Side-chain requirements of a minibinder against deoxyuridine 5'-triphosphate nucleotidohydrolase

The chosen site on this eukaryotic deoxyuridine 5'-triphosphate nucleotidohydrolase posed a problem of mixed chemistry. Its strands and loops placed acidic and basic side chains beside hydrophobic ones and stretches of exposed backbone. A binder had to cover the nonpolar surface while compensating any polar groups that it cut off from water.

The target sequence was: MTSETVAPDNSTISSPPAKRVKTTTMEAPPTLQIKKLSEKGRLPTRGSEFAAGYDIYSAHDTTIPARGKALVDTDISMAVPAGTYGRIAPRSGLASKHFIDTGAGVIDADYRGQVKVLLFNHNDSDFQIKEGDRIAQLILERIYTPEVVEVQELEESVRGAGGFGSTG

The starting design, a 71-residue minibinder, was: DPVLAEYSRPGGRRRYRELLRVDRRYRREHGDDEEIEEGLSPSQRRFYEAMKRAAEEEEAEEEAARRRRAQ

Computed backbone of the complex, before any changes:
């Protein structure tokens, strides 16, 4: 009769109990969701279980002019997991052997446009990209985005404003 | 902005300057790159605008140096 204190199930149930939140993350690591925008889109892949980045593939043949630049389509879009952002970084072989660099490309967690890769060619000859080539890597980096609050004063810290000036 | 901060790290300024050189050459040879600009994501656009501003500053600095040497 008065065991309703033990019937929190009532409140829990009516409101989707931890339900949702529970299905939760801990849980499952977040996924990198990919949408192919054409049949030429390819899923990013890791070279090994411990690879830091995912290979990103070109959807088209493209020439990067000598000492020039090009914006290369991937024909994919993605949902980068909340709490991370995606960073488009050079592939080591492409950079070291062919002198191709990326323009920095951050993919925010809410960006749903096509992922495009801005490439710069530091070589004196044109560089040919073929459909299906790996043109960059995607690295997912965890970030904290806490609420910003204005304060009138900051607590002092060991470094303070002149921390670097102290002998180290 | 993580994209811009990458180029402030050690070695990042050199890399950024190299990208600026490529960008300036491309523009001289191909004119405006409106098609590329239209395709940029918001973060790529911020990077691209930072590059354009840096190139303008570099050109202004080079021009000022030429004038000082001529005097």
């Amino acid at each position: 009769m008065t065991s309703e204190t033990v019937a929190p199930d009532n409140s829990t149930i009516s409101s989707p109990p931890a339900k949702r939140v529970k299905t939760t993350t801990m849980e499952a690591p977040p996924t990198l969701q990919i949408k192919k925008l054409s049949e030429k889109g390819r899923l990013p892949t890791r070279g090994s279980e411990f690879a830091a980045g995912y290979d990103i593939y070109s959807a088209h043949d493209t020439t990067i002019p000598a000492r020039g630049k090009a914006l290369v389509d991937t024909d994919i879009s993605m949902a980068v997991p909340a709490g991370t952002y995606g960073r488009i970084a050079p592939r080591s072989g492409l950079a070291s052997k062919h002198f191709i660099d990326t323009g920095a490309g951050v993919i925010d967690a809410d960006y749903r446009g096509q992922v495009k890769v801005l490439l710069f060619n530091h070589n004196d000859s044109d560089f040919q990209i073929k459909e299906g080539d790996r043109i960059a890597q995607l690295i997912l980096e965890r970030i904290y985005t806490p609420e910003v609050v204005e304060v009138q004063e900051l607590e002092e810290s060991v470094r303070g404003a002149g921390g670097f000036g102290s002998t180290g | 902005d993580p994209v811009l901060a990458e180029y402030s790290r050690p070695g990042g300024r050199r890399r950024y300057r190299e990208l600026l050189r490529v960008d300036r050459r491309y523009r001289r040879e191909h004119g405006d790159d409106e098609e590329i600009e239209e395709g940029l994501s918001p973060s790529q656009r911020r990077f691209y605008e930072a590059m354009k501003r840096a190139a303008e500053e570099e050109e202004a600095e080079e021009e000022a140096a030429r004038r000082r040497r001529a005097q």

All structures and changes in binding described here came from computation, and none was measured. Each design was compared with its parent, the best design up to that point. Mutations always refer to the binder.

1. The first design carried L19N in helix 1, where the leucine had packed against target D101 and F120. Predicted affinity was essentially flat, and the starting design remained the parent. The asparagine still touched F120 and formed hydrogen bonds to target D101 and H122, while contacts elsewhere were both gained and lost. The polar gains may simply have offset the loss of hydrophobic surface.

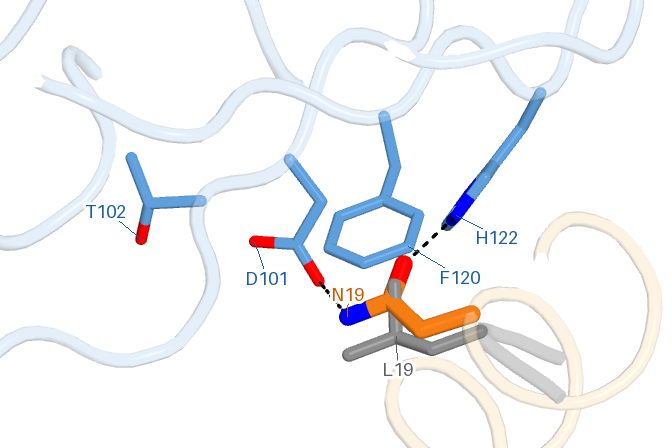
L19N is shown with target D101, T102, F120 and H122, with the old side chain gray, the new one orange and the target residues blue. These views use one predicted model apiece and draw its polar contacts as dashes; the description keeps to bonds found in a majority of the models.

2. Y7T altered the N-terminal loop, where the tyrosine had only grazed target T102, G103 and A104. The mutation appeared to impair predicted binding and was dropped. No reliable pose was obtained. The sparse contacts of the tyrosine did not explain this, although its ring may have helped to position the loop.

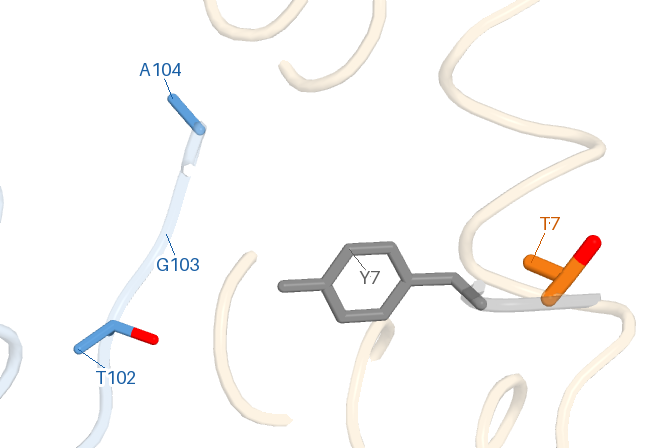
Y7T is shown with target T102, G103 and A104.

3. G39Y placed an aromatic ring at the end of helix 2, where the glycine had lightly touched target L71 and K116. According to the structural model, it greatly decreased binding, and the glycine was kept. The complex could not be modelled with confidence. Plausibly there was no room for a ring, or the turn out of the helix needed the conformational freedom of glycine.

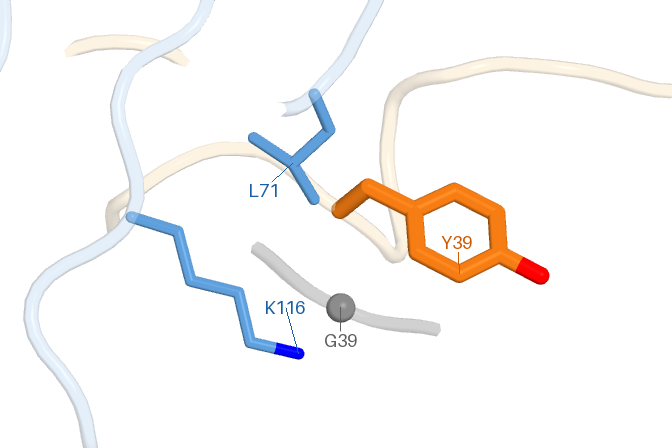
G39Y, overlaid on the parent's pose, is shown with target L71 and K116.

4. V22Q changed a helix 1 valine that had rested against target R67, G68, F120 and H122. Predicted affinity rose sharply, and this design became the parent. The glutamine hydrogen-bonded to the backbone of target R67 and N121 and to the side chains of R67 and H122, while still packing on the latter pair. An amide both donates and accepts hydrogen bonds, so it probably satisfied polar groups that valine could only cover. An unfavorable approach of binder R25 to target R67 also disappeared.

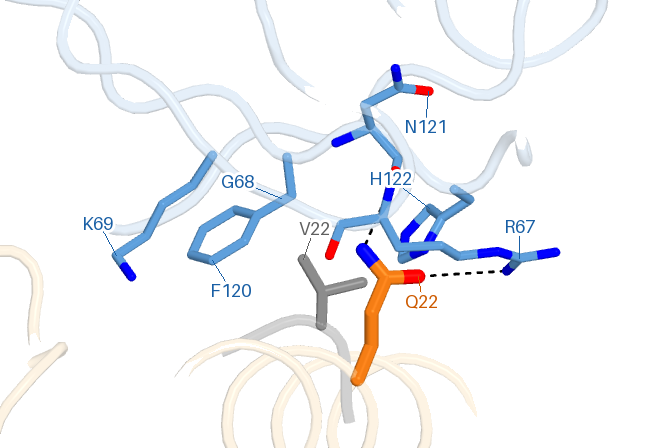
V22Q is shown with target R67, G68, K69, F120, N121 and H122.

5. Q44H and F47P were made together in helix 3. The glutamine had touched target A104 and hydrogen-bonded to the backbone of K116, and the phenylalanine had lain on target G103 and A104. The pair appeared to impair modelled binding severely and was discarded. No dependable pose emerged. Proline could have distorted the helix and histidine could have missed the backbone bond, but their effects were not separable.

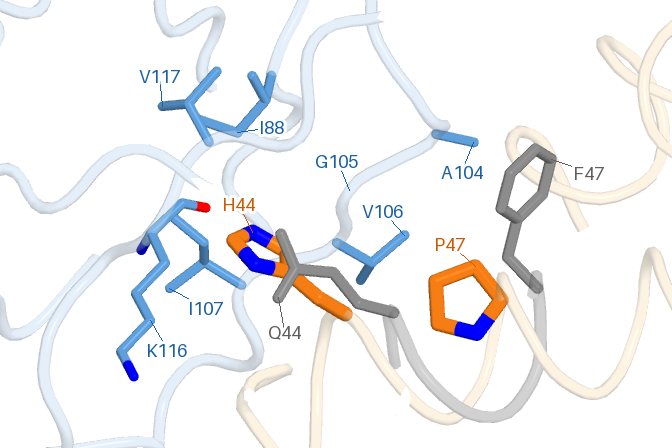
Q44H and F47P are shown with target I88, A104, G105, V106, I107, K116 and V117.

6. R15Q removed the charge from a helix 1 arginine that had formed a salt bridge with target D101. In the structural model, binding decreased, so the arginine stayed. The glutamine made no lasting contact with the target, presumably because a shorter, neutral side chain could supply neither the reach nor the attraction needed at the aspartate.

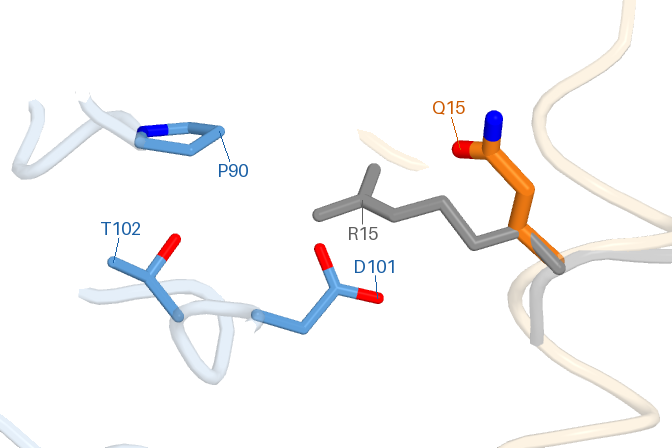
R15Q is shown with target P90, D101 and T102.

7. The next design combined Y26Q in helix 1 with Y48K in helix 3. Binder Y26 had covered target P65, R67 and G68, while binder Y48 had packed on target K69 and hydrogen-bonded to it. Predicted affinity fell steeply, and neither mutation was retained. The binder could not be placed reliably. Both rings had been removed and a positive charge introduced near K69, so this design alone could not identify the cause.

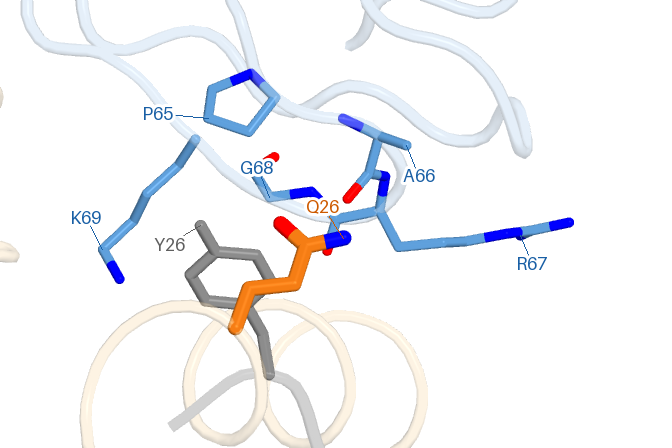
Y26Q, overlaid on the parent's pose, is shown with target P65, A66, R67, G68 and K69.

8. F47V substituted a small branched side chain for the helix 3 ring that lay over target G103 and A104. It appeared to weaken predicted binding, and the parent stood. The valine reached only A104. Nearby, binder P42 lost target Y111, and binder S43 exchanged its hydrogen bond to the V106 backbone for one to target D108. Valine probably covered this patch too poorly to hold the helix in the same position.

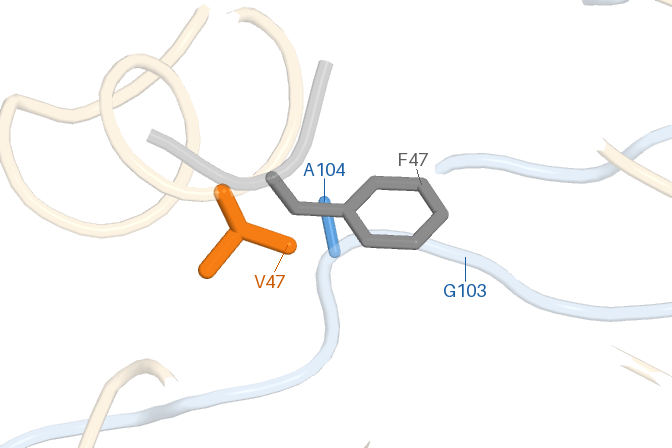
F47V is shown with target G103 and A104.

9. Y7W was paired with F47I. The loop tyrosine had brushed target T102 and G103, and the helix 3 phenylalanine had packed on G103 and A104. According to the model, the pair decreased binding, and it was not carried forward. The tryptophan found no stable contact, while the isoleucine touched target A104 and V106 but not G103. Binder S43 switched partners as it had with F47V, which suggested a similar difficulty with branched residues, although Y7W may also have contributed.

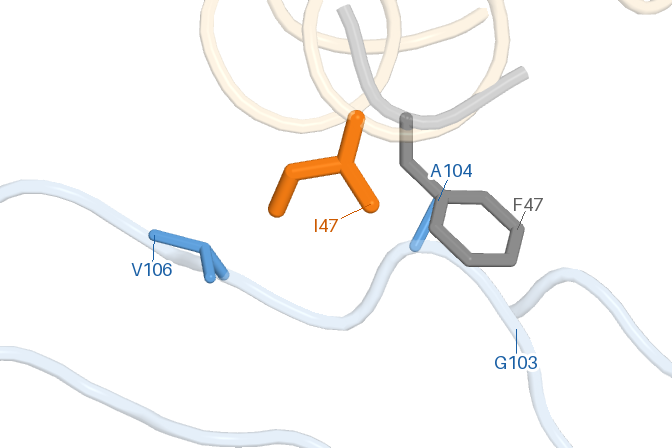
F47I is shown with target G103, A104 and V106.

10. D23Y replaced a helix 1 aspartate that had formed a salt bridge with target K69 and touched F120. Computed affinity went down markedly, and the aspartate was retained. The tyrosine made only marginal contact with K69, and the hydrogen bond from binder Y48 to that lysine vanished, as did the contact of binder P2 with target Y85. The lysine therefore seemed to need an acidic partner, which may also have held it in place for Y48.

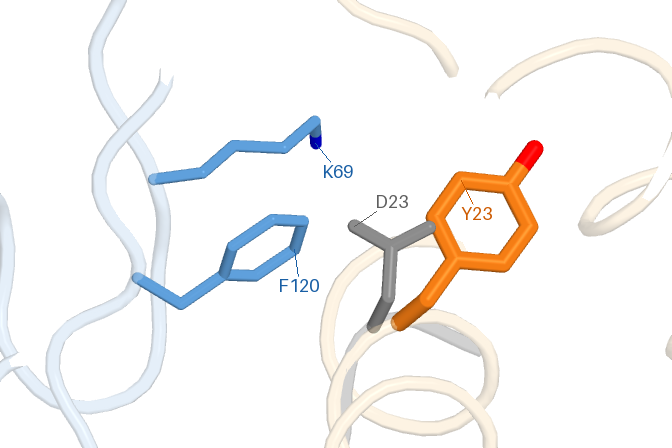
D23Y is shown with target K69 and F120.

11. Y48K was then made alone, replacing the helix 3 tyrosine that had both packed against and hydrogen-bonded to target K69. It appeared to impair modelled binding greatly and was set aside. Again there was no trustworthy pose, probably because a complementary partner for K69 had become a repelling one. This mutation was sufficient to account for design 7, leaving the effect of Y26Q unknown.

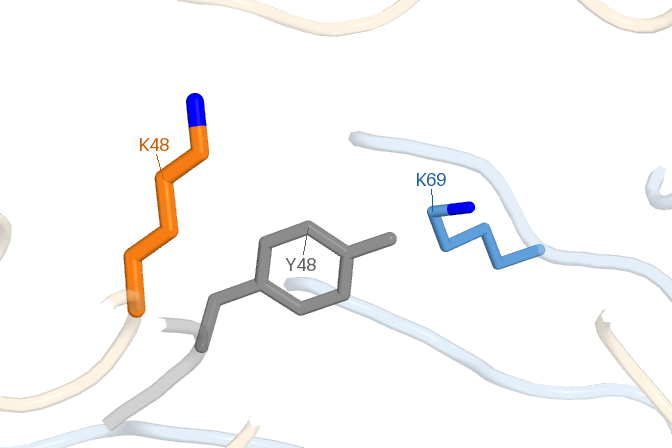
Y48K, overlaid on the parent's pose, is shown with target K69.

12. P42Y changed the proline at the start of helix 3, which had sat against target Y111. The structural model indicated a large decrease in binding, and the parent was unchanged. The new tyrosine made no persistent target contact, and binder I36 lost its packing on target A70. The compact, rigid proline probably both fitted the Y111 ring and helped to initiate the helix.

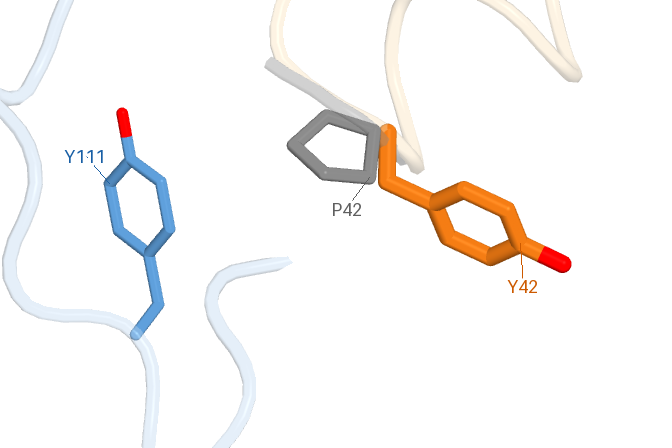
P42Y is shown with target Y111.

13. V3F and Q22E were introduced together. The N-terminal loop valine had packed on target A104 and V106, and the helix 1 glutamine had hydrogen-bonded to target R67, N121 and H122. Predicted affinity dropped heavily, and both were discarded. The phenylalanine scarcely reached A104, while the glutamate formed a salt bridge with R67 but lost the glutamine's other interactions. A carboxylate cannot donate hydrogen bonds as an amide does, but the ill-fitting ring could equally have been responsible.

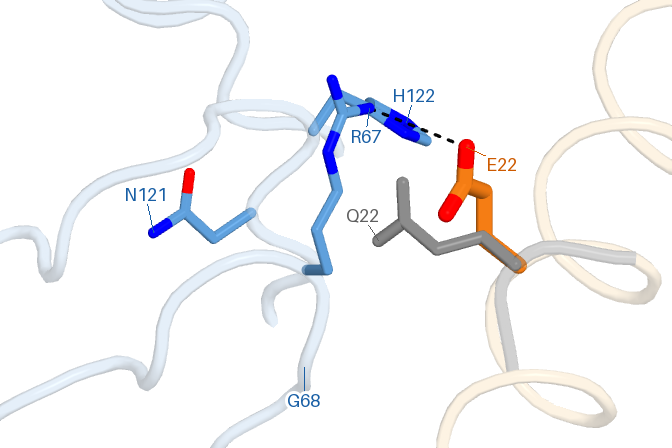
Q22E is shown with target R67, G68, N121 and H122.

14. F47Y added a hydroxyl to the helix 3 ring resting on target G103 and A104. It appeared to reduce predicted binding, so phenylalanine was kept. The tyrosine packed on the same residues, and the contacts offered no explanation. One possibility was a cost of burying the hydroxyl without a partner.

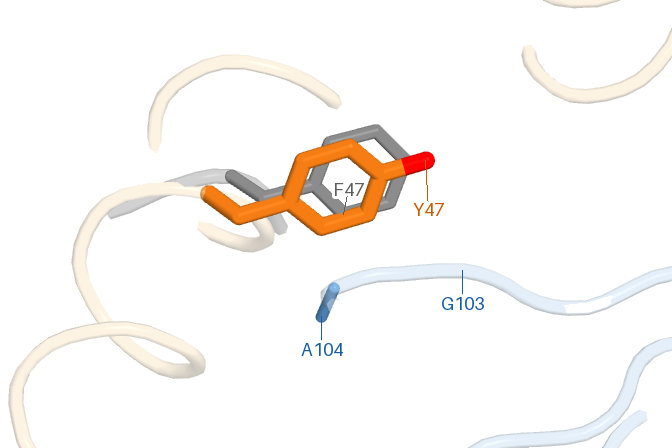
F47Y is shown with target G103 and A104.

15. L19I in helix 1 was combined with E34D in helix 2. In this parent the leucine had packed on target F120, and the glutamate had made no regular target contact. According to the structural model, binding increased, and the design became the parent. The isoleucine touched target D101 as well as F120, while the aspartate also remained out of contact. Binder Y7 gained packing and a backbone hydrogen bond at target A104, whereas binder S43 and M51 lost packing on V106 and F120, respectively. A small resettling of the interface seemed likely, but neither mutation could yet be credited.

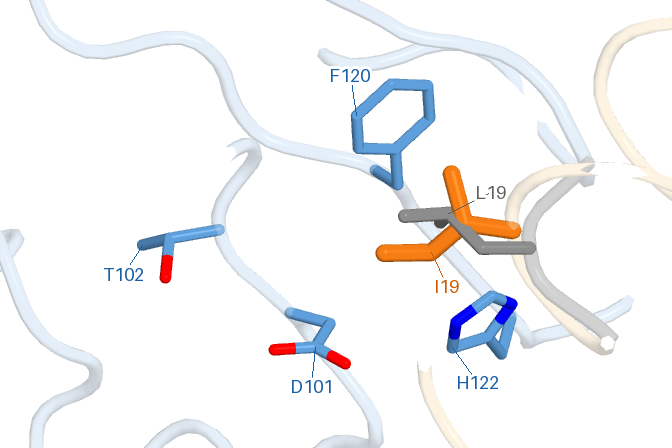
L19I is shown with target D101, T102, F120 and H122.

16. I19L restored leucine in place of the helix 1 isoleucine packed on target D101 and F120, while leaving binder D34 in place. Predicted affinity went down, and isoleucine was retained. The leucine touched the same residues, and binder S43 and M51 recovered their packing, so the contacts did not account for the decline. The comparison nevertheless isolated a preference for isoleucine, perhaps a matter of shape.

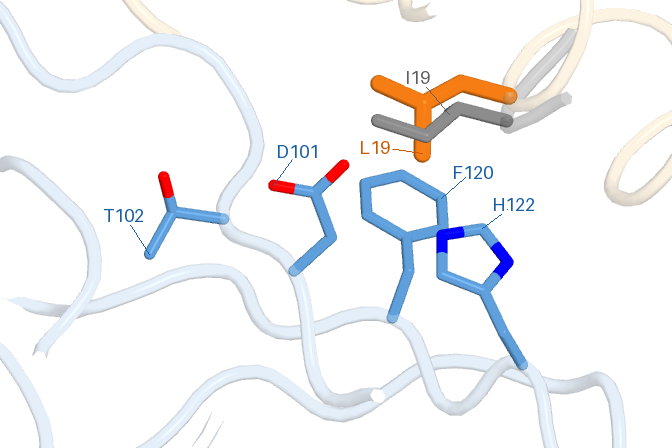
I19L is shown with target D101, T102, F120 and H122.

The best design overall was design 15, which carried L19I, V22Q and E34D. It had a confidently modelled interface and was predicted to bind far better than the starting design.

Its sequence was: DPVLAEYSRPGGRRRYREILRQDRRYRREHGDDDEIEEGLSPSQRRFYEAMKRAAEEEEAEEEAARRRRAQ

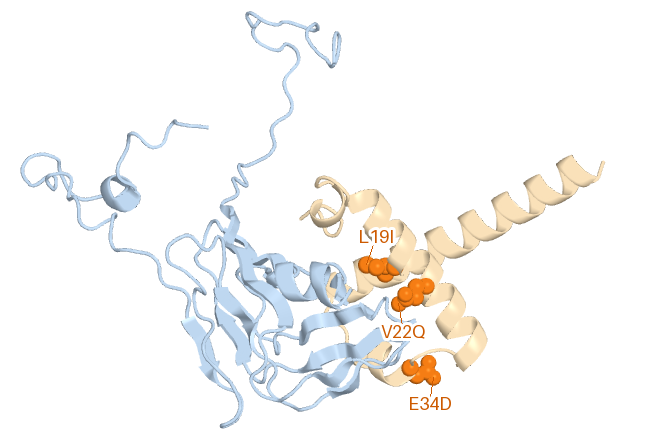
The final complex is shown with the target in pale blue, the binder in pale orange and the side chains that differ from the start as orange spheres.

Taken together, the predictions favored a binder that matched the target's polar groups individually. The largest gain came from a neutral amide at binder position 22, facing target R67, N121 and H122. Target D101 was best met by an arginine at position 15, and target K69 by an aspartate at 23 with a tyrosine at 48. Among the nonpolar contacts, the predictions favored isoleucine at 19 against target F120, phenylalanine at 47 over target G103 and A104, and proline at 42 against target Y111. Tyrosine at 7 and glycine at 39 were also worth keeping, despite their slight initial contacts, and in the final model both hydrogen-bonded to the target. The changes to avoid were neutralizing the salt-bridge partners, placing a positive charge beside target K69, introducing bulky rings at 39 or 42, and shrinking or hydroxylating the ring at 47.